# Side-chain swaps in a nanobody against a TfoX domain

The surface this nanobody covers is built from loops and the strands and helix beside them, with a phenylalanine, a histidine and several positively charged side chains. It belongs to a TfoX N-terminal domain-containing protein from Nitrososphaerota. All structures and binding effects described here are computed, not measured.

Target sequence: MPNYHSLKNKVAEIPKVTTKPMFGYQCYSISGKFFVGFSNKNDWQVIIRLPKEEQQIAIKTNGIKPFSHGAKMGWIEVNSTLVTNNSALKWVKKGHEYAKSLAKQ

Starting nanobody: QVQLVESGGGLVQAGDSLRLSCAASGRTSSVYISGWFRQAPGKERERVASISRDGTSKDYADSVKGRFTISRDNAKRTLYLQMNTLKPEDTAVYYCAALTYNDNMYWGQGTQVTVSS

Co-folded model of the target and the binder:
């Protein structure tokens, strides 16, 4: 429970984010662009949308791999039991920044 | 814009099989996740199955694993749900859904599946 729920609470505190369920994940978006999702089925599985360059860096970390349903879109899957809250939060913040940039385009 | 039209619903007996189809039209090349949802009266809509664009990644709700199979035919722009060993608990309106690269979610109008005991 510690990393998954703590991370979810921190994401919910980000100003102007909205949440809705998406294909088995409770997802959060900013300005209409999803950036993070929390599995409804597994309390360890977090998905985060990153620029492709950042995705390639992130997946070198133990516990992070491409998210199969969205790998071409820059999505990663984070096993929250294998990474620290600080590490996971850093990737979430990069995803949030990326989503804001996509909304401006 | 993506348009989705479900077909294949109906009234069947417990233990029967049924195959749902979802015809997609419009800007279907922008879809990267497709799936089936269902909603029984008085209940929230729930995900039944999802499939990646290339068909290599599939996921199912626990209640349908081993009984339902999602598949797609990209040439026909059609999504399928094969439903085997149907139970009265599977009674619901079944919706086809698509998620596009620009994060828009599209829904069909739904097709009723009723399973009598």
């Amino acid at each position: 429970m510690p990393n998954y729920h703590s991370l979810k609470n921190k994401v919910a505190e980000i100003p102007k984010v909205t949440t809705k369920p998406m294909f088995g994940y409770q997802c959060y978006s900013i300005s209409g662009k999803f950036f993070v999702g929390f599995s409804n089925k597994n309390d360890w599985q977090v998905i985060i949308r990153l620029p492709k360059e950042e995705q390639q860096i992130a997946i070198k970390t133990n516990g992070i791999k491409p998210f199969s349903h969205g790998a071409k879109m820059g999505w990663i899957e984070v096993n929250s039991t294998l990474v620290t809250n600080n590490s996971a939060l850093k990737w979430v913040k990069k995803g949030h920044e990326y989503a804001k940039s996509l909304a401006k385009q | 814009q993506v348009q989705l039209v479900e077909s294949g619903g109906g009234l069947v007996q417990a233990g029967d099989s049924l195959r749902l189809s979802c015809a997609a039209s419009g800007r279907t090349s922008s879809v990267y996740i497709s799936g089936w949802f269902r909603q029984a009266p008085g209940k929230e809509r729930e995900r039944v199955a999802s499939i990646s664009r290339d068909g290599t990644s599939k996921d199912y709700a626990d209640s349908v694993k081993g009984r339902f199979t999602i598949s797609r035919d990209n040439a026909k722009r059609t999504l399928y749900l094969q439903m085997n060993t149907l139970k009265p608990e599977d009674t619901a309106v079944y919706y086809c859904a698509a998620l596009t690269y620009n994060d828009n979610m599209y829904w069909g109008q739904g097709t009723q599946v009723t399973v009598s005991s």

Numbering is sequential along each chain and follows no antibody scheme. At the start, binder residues from the framework and all three CDR loops gather around the target's Phe23, while CDR2 meets its Ser68 and His69. Each design makes one swap in the binder and is compared with the baseline, the best design so far.

## Ala98Val

Ala98, in CDR3, only grazes the target's Phe23. Would Ala98Val compromise the binder's hold?

Probably not; the predicted hold is about the same, and the baseline stays. Valine also just grazes the ring, so its extra bulk seems to add little. A salt bridge appears between the binder's Asp54 and the target's Lys72, without a clear benefit.

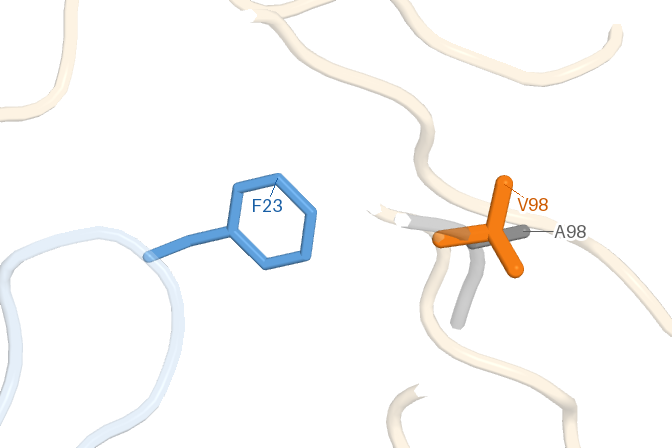
Ala98Val beside the target's Phe23, with the old side chain gray, the new one orange and target residues blue. These views use one predicted model apiece and draw its polar contacts as dashes; the text counts only contacts that most of the models share.

## Gly35Tyr

Gly35, in CDR1, makes faint contact with the target's Phe23. Is Gly35Tyr an upgrade for binding?

No, it is a predicted downgrade and is dropped. The model cannot place this binder reliably. There may be no room for an aromatic ring where glycine had no side chain.

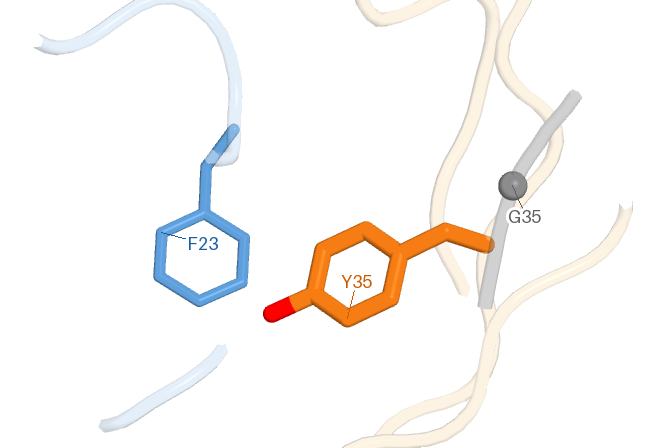
Gly35Tyr near the target's Phe23.

## Ile33Leu

Ile33, in CDR1, rests against the target's Phe23 and His69. Does binding rise after Ile33Leu?

Yes, predicted binding rises, and this design becomes the baseline. Leucine touches the same rings, and moving the side chain's branch outward may improve the fit. The bridge from the binder's Asp54 to the target's Lys72 appears too, but it accompanied Ala98Val without a gain, so it is a doubtful explanation.

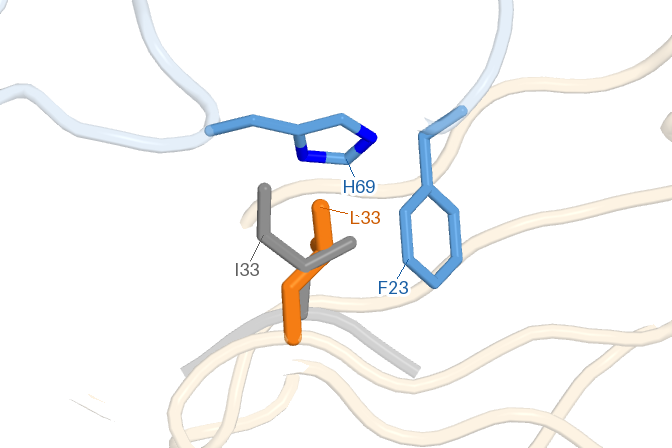
Ile33Leu with the target's Phe23 and His69.

## Asn102Trp

Asn102, in CDR3, brushes the target's Gly32 and Lys33. Is Asn102Trp worth making?

Probably not; binding is predicted to fall, so asparagine stays. No dependable binding arrangement emerges. Tryptophan may be too bulky for this edge of the interface, or may disturb the loop's shape.

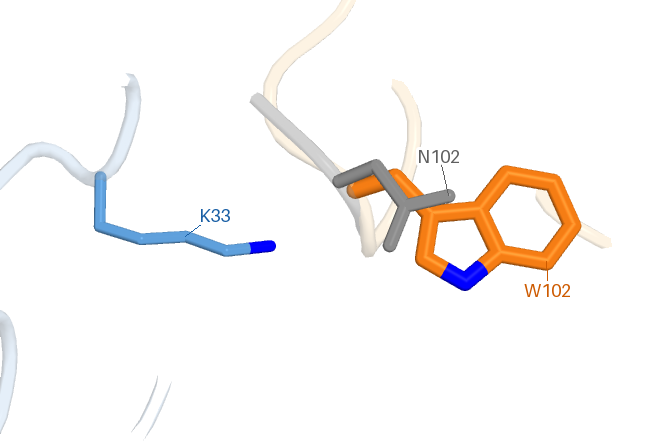
Asn102Trp near the target's Lys33.

## Asp103Val

Asp103, in CDR3, lies against the target's Phe34 and hydrogen-bonds to its backbone. How would binding shift with Asp103Val?

It would likely weaken greatly, and the swap is discarded. The binder's position becomes uncertain. Valine's side chain cannot hydrogen-bond, so it probably removes a polar anchor. It also lacks the charge that paired with the target's Arg49 in the starting design.

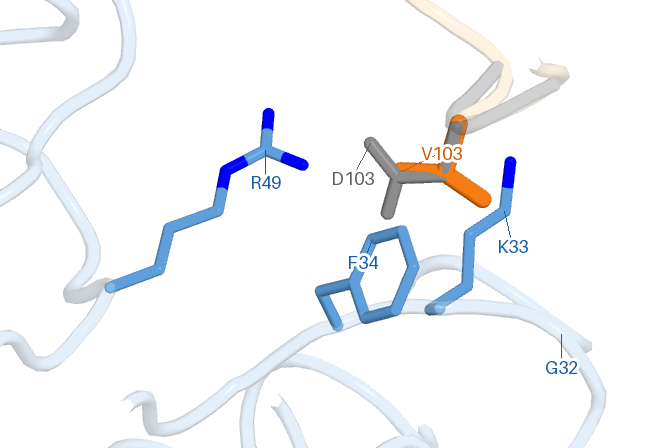
Asp103Val laid onto the earlier design's pose, with the target's Gly32, Lys33, Phe34 and Arg49.

## Ser52Asn

Ser52, in CDR2, is just within reach of the target's His69. Would Ser52Asn loosen the binder's grip?

Unlikely; the grip is predicted to tighten, and Asn52 joins Leu33 in the baseline. Asparagine lightly touches both Ser68 and His69 on the target. Its longer polar side chain may suit that loop, though such faint contacts do not fully explain the gain.

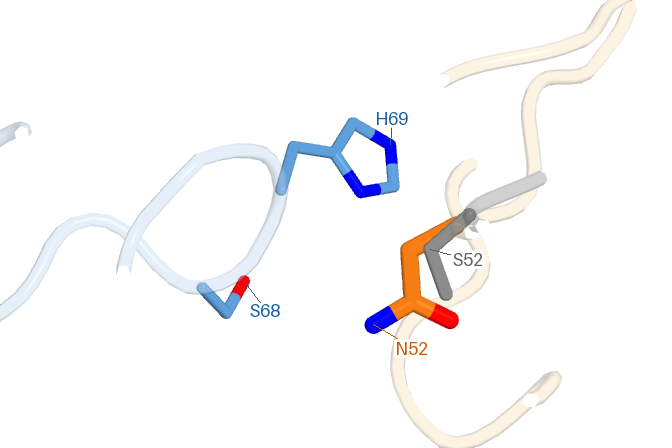
Ser52Asn beside the target's Ser68 and His69.

## Ser57Ala

Ser57, in CDR2, nestles against the target's Ser68 and His69 and hydrogen-bonds to both. Does Ser57Ala improve on the baseline?

No, predicted binding is worse, and serine is kept. Alanine still leans on Ser68 but loses the hydrogen bonds and the packing against His69. The missing hydroxyl is the likely cause.

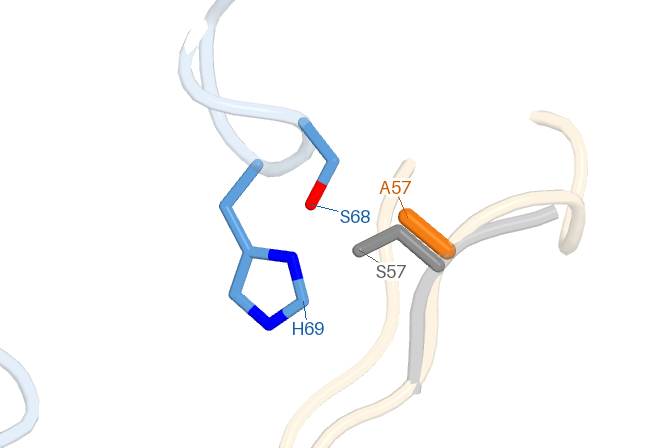
Ser57Ala with the target's Ser68 and His69.

## Tyr101Ser

Tyr101, in CDR3, sits against the target's Met73. Does binding go up after Tyr101Ser?

Yes, it goes up in the prediction, and Ser101 is carried forward. Serine still contacts Met73. Elsewhere, the binder's Asn52 settles against the target's His69, and its Asp103 regains the salt bridge with the target's Arg49. Removing the large ring may let the binder seat more closely.

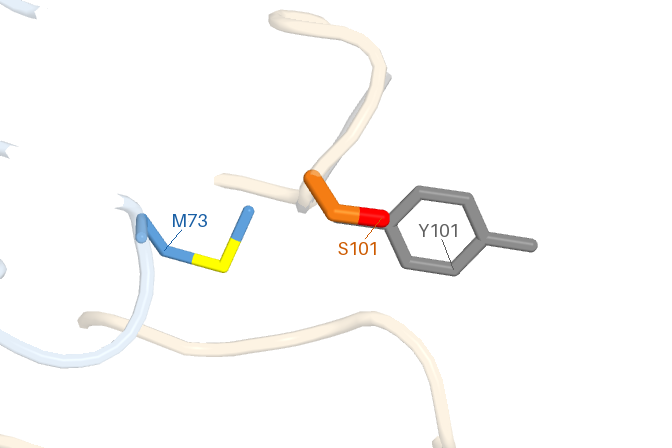
Tyr101Ser beside the target's Met73.

## Ser57Ala with Ser101 in place

In this baseline, Ser57 still packs against and hydrogen-bonds to the target's Ser68 and His69. Is Ser57Ala worthwhile here?

Probably not; a fall in binding is again predicted, and the baseline stands. Alanine keeps only its packing against Ser68, and the binder's Ser50 and Asn52 also stop packing against His69. The hydroxyl may help hold this whole stretch of CDR2 to the target.

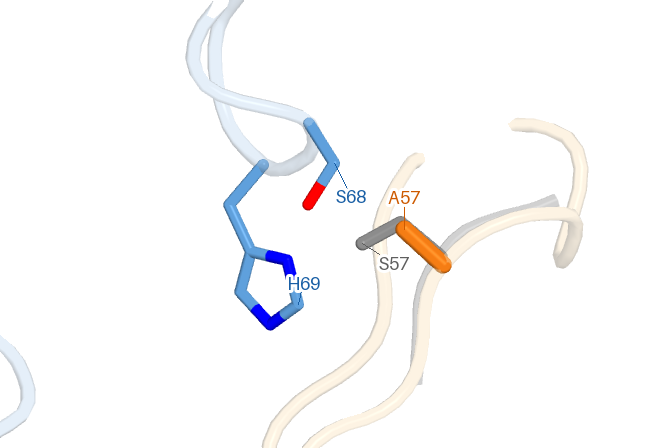
Ser57Ala in the Ser101 background, with the target's Ser68 and His69.

## Lys58Asn

Lys58, in CDR2, has only a glancing contact with the target's His69. How would binding respond to Lys58Asn?

It would likely weaken, so lysine remains. Asparagine makes the same glancing contact, which leaves the loss unexplained by the interface contacts.

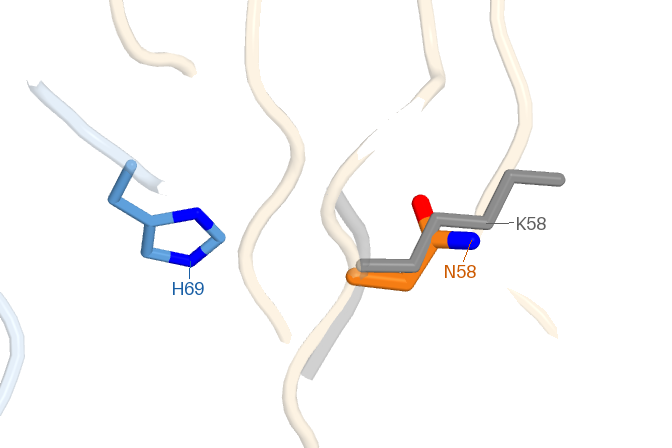
Lys58Asn near the target's His69.

## Ser50Asp

Ser50, in CDR2, touches the target's Phe23 and His69 and hydrogen-bonds to the histidine. Would Ser50Asp undermine the binder's hold?

Yes, severely by prediction, and it is rejected. Aspartate keeps the hydrogen bond and the Phe23 contact but no longer packs against His69. The binder's Ser57 also loses its packing there, and its Met105 leaves the target's Met22, although its Asn52 gains a hydrogen bond to the target's Ser68 backbone. Burying a charge beside Phe23 is probably costly.

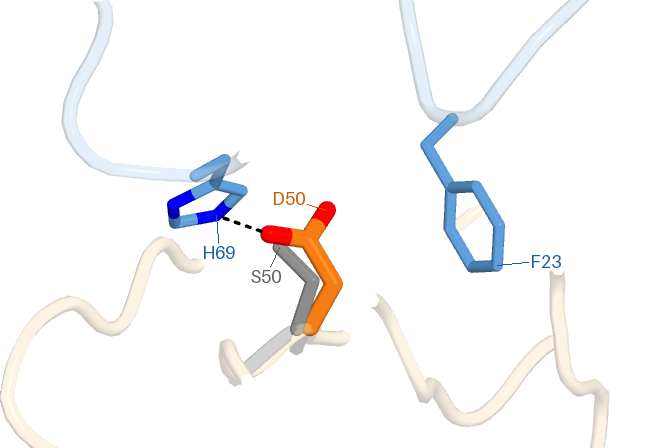
Ser50Asp with the target's Phe23 and His69.

## Met105Leu

Met105, in CDR3, lies against the target's Met22 and Phe23. Is Met105Leu a step up?

No, it is a predicted sideways move, and methionine stays. Leucine covers the same residues, suggesting that either hydrophobic side chain serves. The binder's Asn52 stops packing against the target's His69 and its Asp103 loses the bridge to Arg49, so those contacts may not be decisive.

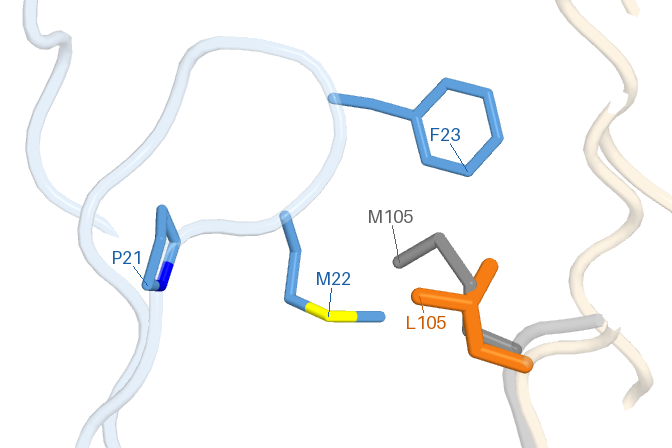
Met105Leu with the target's Pro21, Met22 and Phe23.

## Ser57Gly

Ser57 supplies both hydrogen bonds and packing to the target's Ser68 and His69. Does binding increase after Ser57Gly?

No, it falls steeply in the prediction, and the swap is set aside. Glycine scarcely reaches either residue, and a new hydrogen bond from the binder's Asn52 to the target's Ser68 backbone does not compensate. Glycine gives up the packing alanine retained and adds flexibility, which may explain the larger loss.

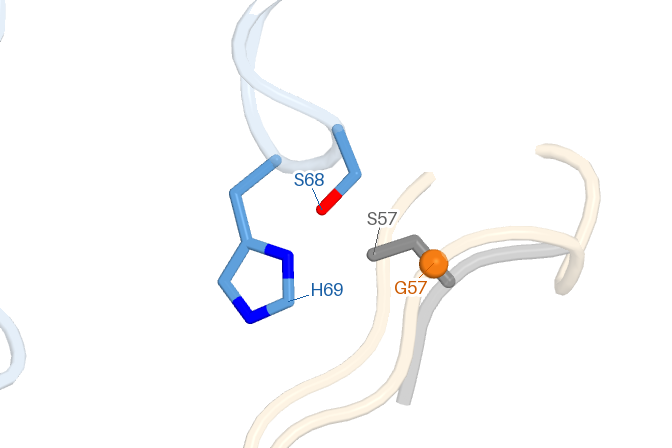
Ser57Gly near the target's Ser68 and His69.

## Leu99Lys

Leu99, in CDR3, presses against the target's Met22 and Phe23. Would Leu99Lys pay off?

Probably not; a large loss of binding is predicted, so leucine stays. The binder is modelled in a different pose, with lysine against the target's Asn3 and hydrogen-bonded to its Asn85 and the backbones of Ser80 and Val83. These contacts more likely reflect rejection of a charge by the hydrophobic patch than a useful new site.

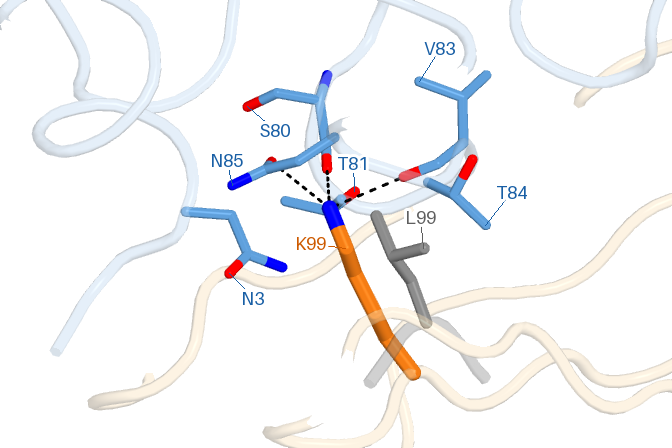
Leu99Lys with the old binder laid onto the new pose, showing the target's Asn3, Ser80, Thr81, Val83, Thr84 and Asn85.

## Ser57Glu

The small, neutral Ser57 hydrogen-bonds to the target's Ser68 and His69. What would Ser57Glu do to binding?

It would likely weaken it sharply, and the baseline is unchanged. The model finds no trustworthy placement for the binder. Glutamate can accept hydrogen bonds, but its length and charge probably suit this close contact poorly.

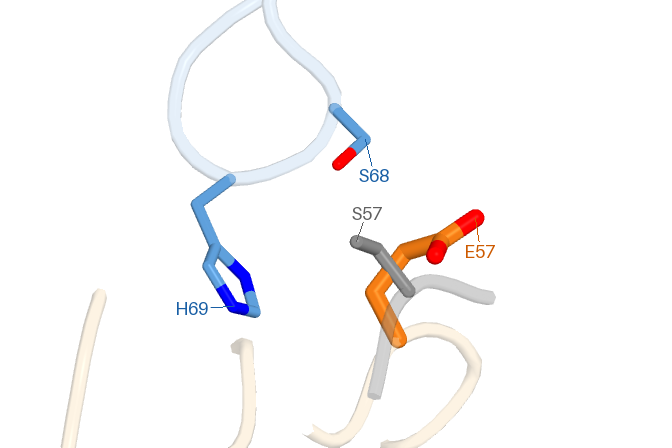
Ser57Glu near the target's Ser68 and His69.

## Ser57Asp

Ser57 again starts out packed against and hydrogen-bonded to the target's Ser68 and His69. Would Ser57Asp compromise the hold?

Yes, the predicted hold is far weaker, and serine is retained. Aspartate keeps the hydrogen bonds and packing with both residues, although the binder's Asn52 stops packing against His69. Those contacts alone are evidently not enough: stripping water from a charged group may cost more than the bonds repay.

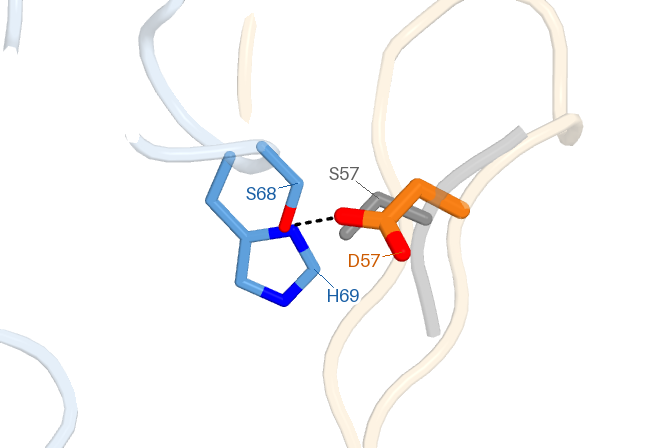
Ser57Asp with the target's Ser68 and His69.

## The resulting nanobody

The best design carries Ile33Leu, Ser52Asn and Tyr101Ser. It is predicted to bind far better than the start, with moderate confidence in the modelled interface.

Final sequence: QVQLVESGGGLVQAGDSLRLSCAASGRTSSVYLSGWFRQAPGKERERVASINRDGTSKDYADSVKGRFTISRDNAKRTLYLQMNTLKPEDTAVYYCAALTSNDNMYWGQGTQVTVSS

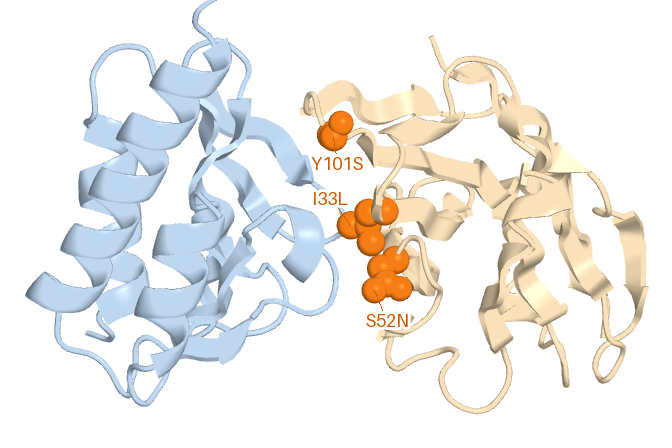
The final complex, with the target pale blue, the binder pale orange and side chains that differ from the start as orange spheres.

## What this target wants

The predictions favor a largely hydrophobic cradle for the target's Met22 and Phe23, with leucine at binder positions 33 and 99 and methionine or leucine at 105. The binder's Phe37 and Arg47 also flank Phe23, though neither was varied.

Against the target's Ser68 and His69, they favor compact, neutral, polar side chains: Ser50, Asn52 and especially Ser57, which outperforms every replacement tried. The binder's Asp103 appears to anchor CDR3 at the target's Phe34 backbone, near Arg49. Beside the target's Met73, serine is preferred to tyrosine at binder position 101. Salt bridges from the binder's Asp54 and Asp62 to the target's Lys72 and Lys41 are present but were not tested directly.

The predictions argue against negative charge at binder positions 50 and 57, lysine at 99, valine at 103, large aromatics at 35 and 102, and trading Lys58 for asparagine.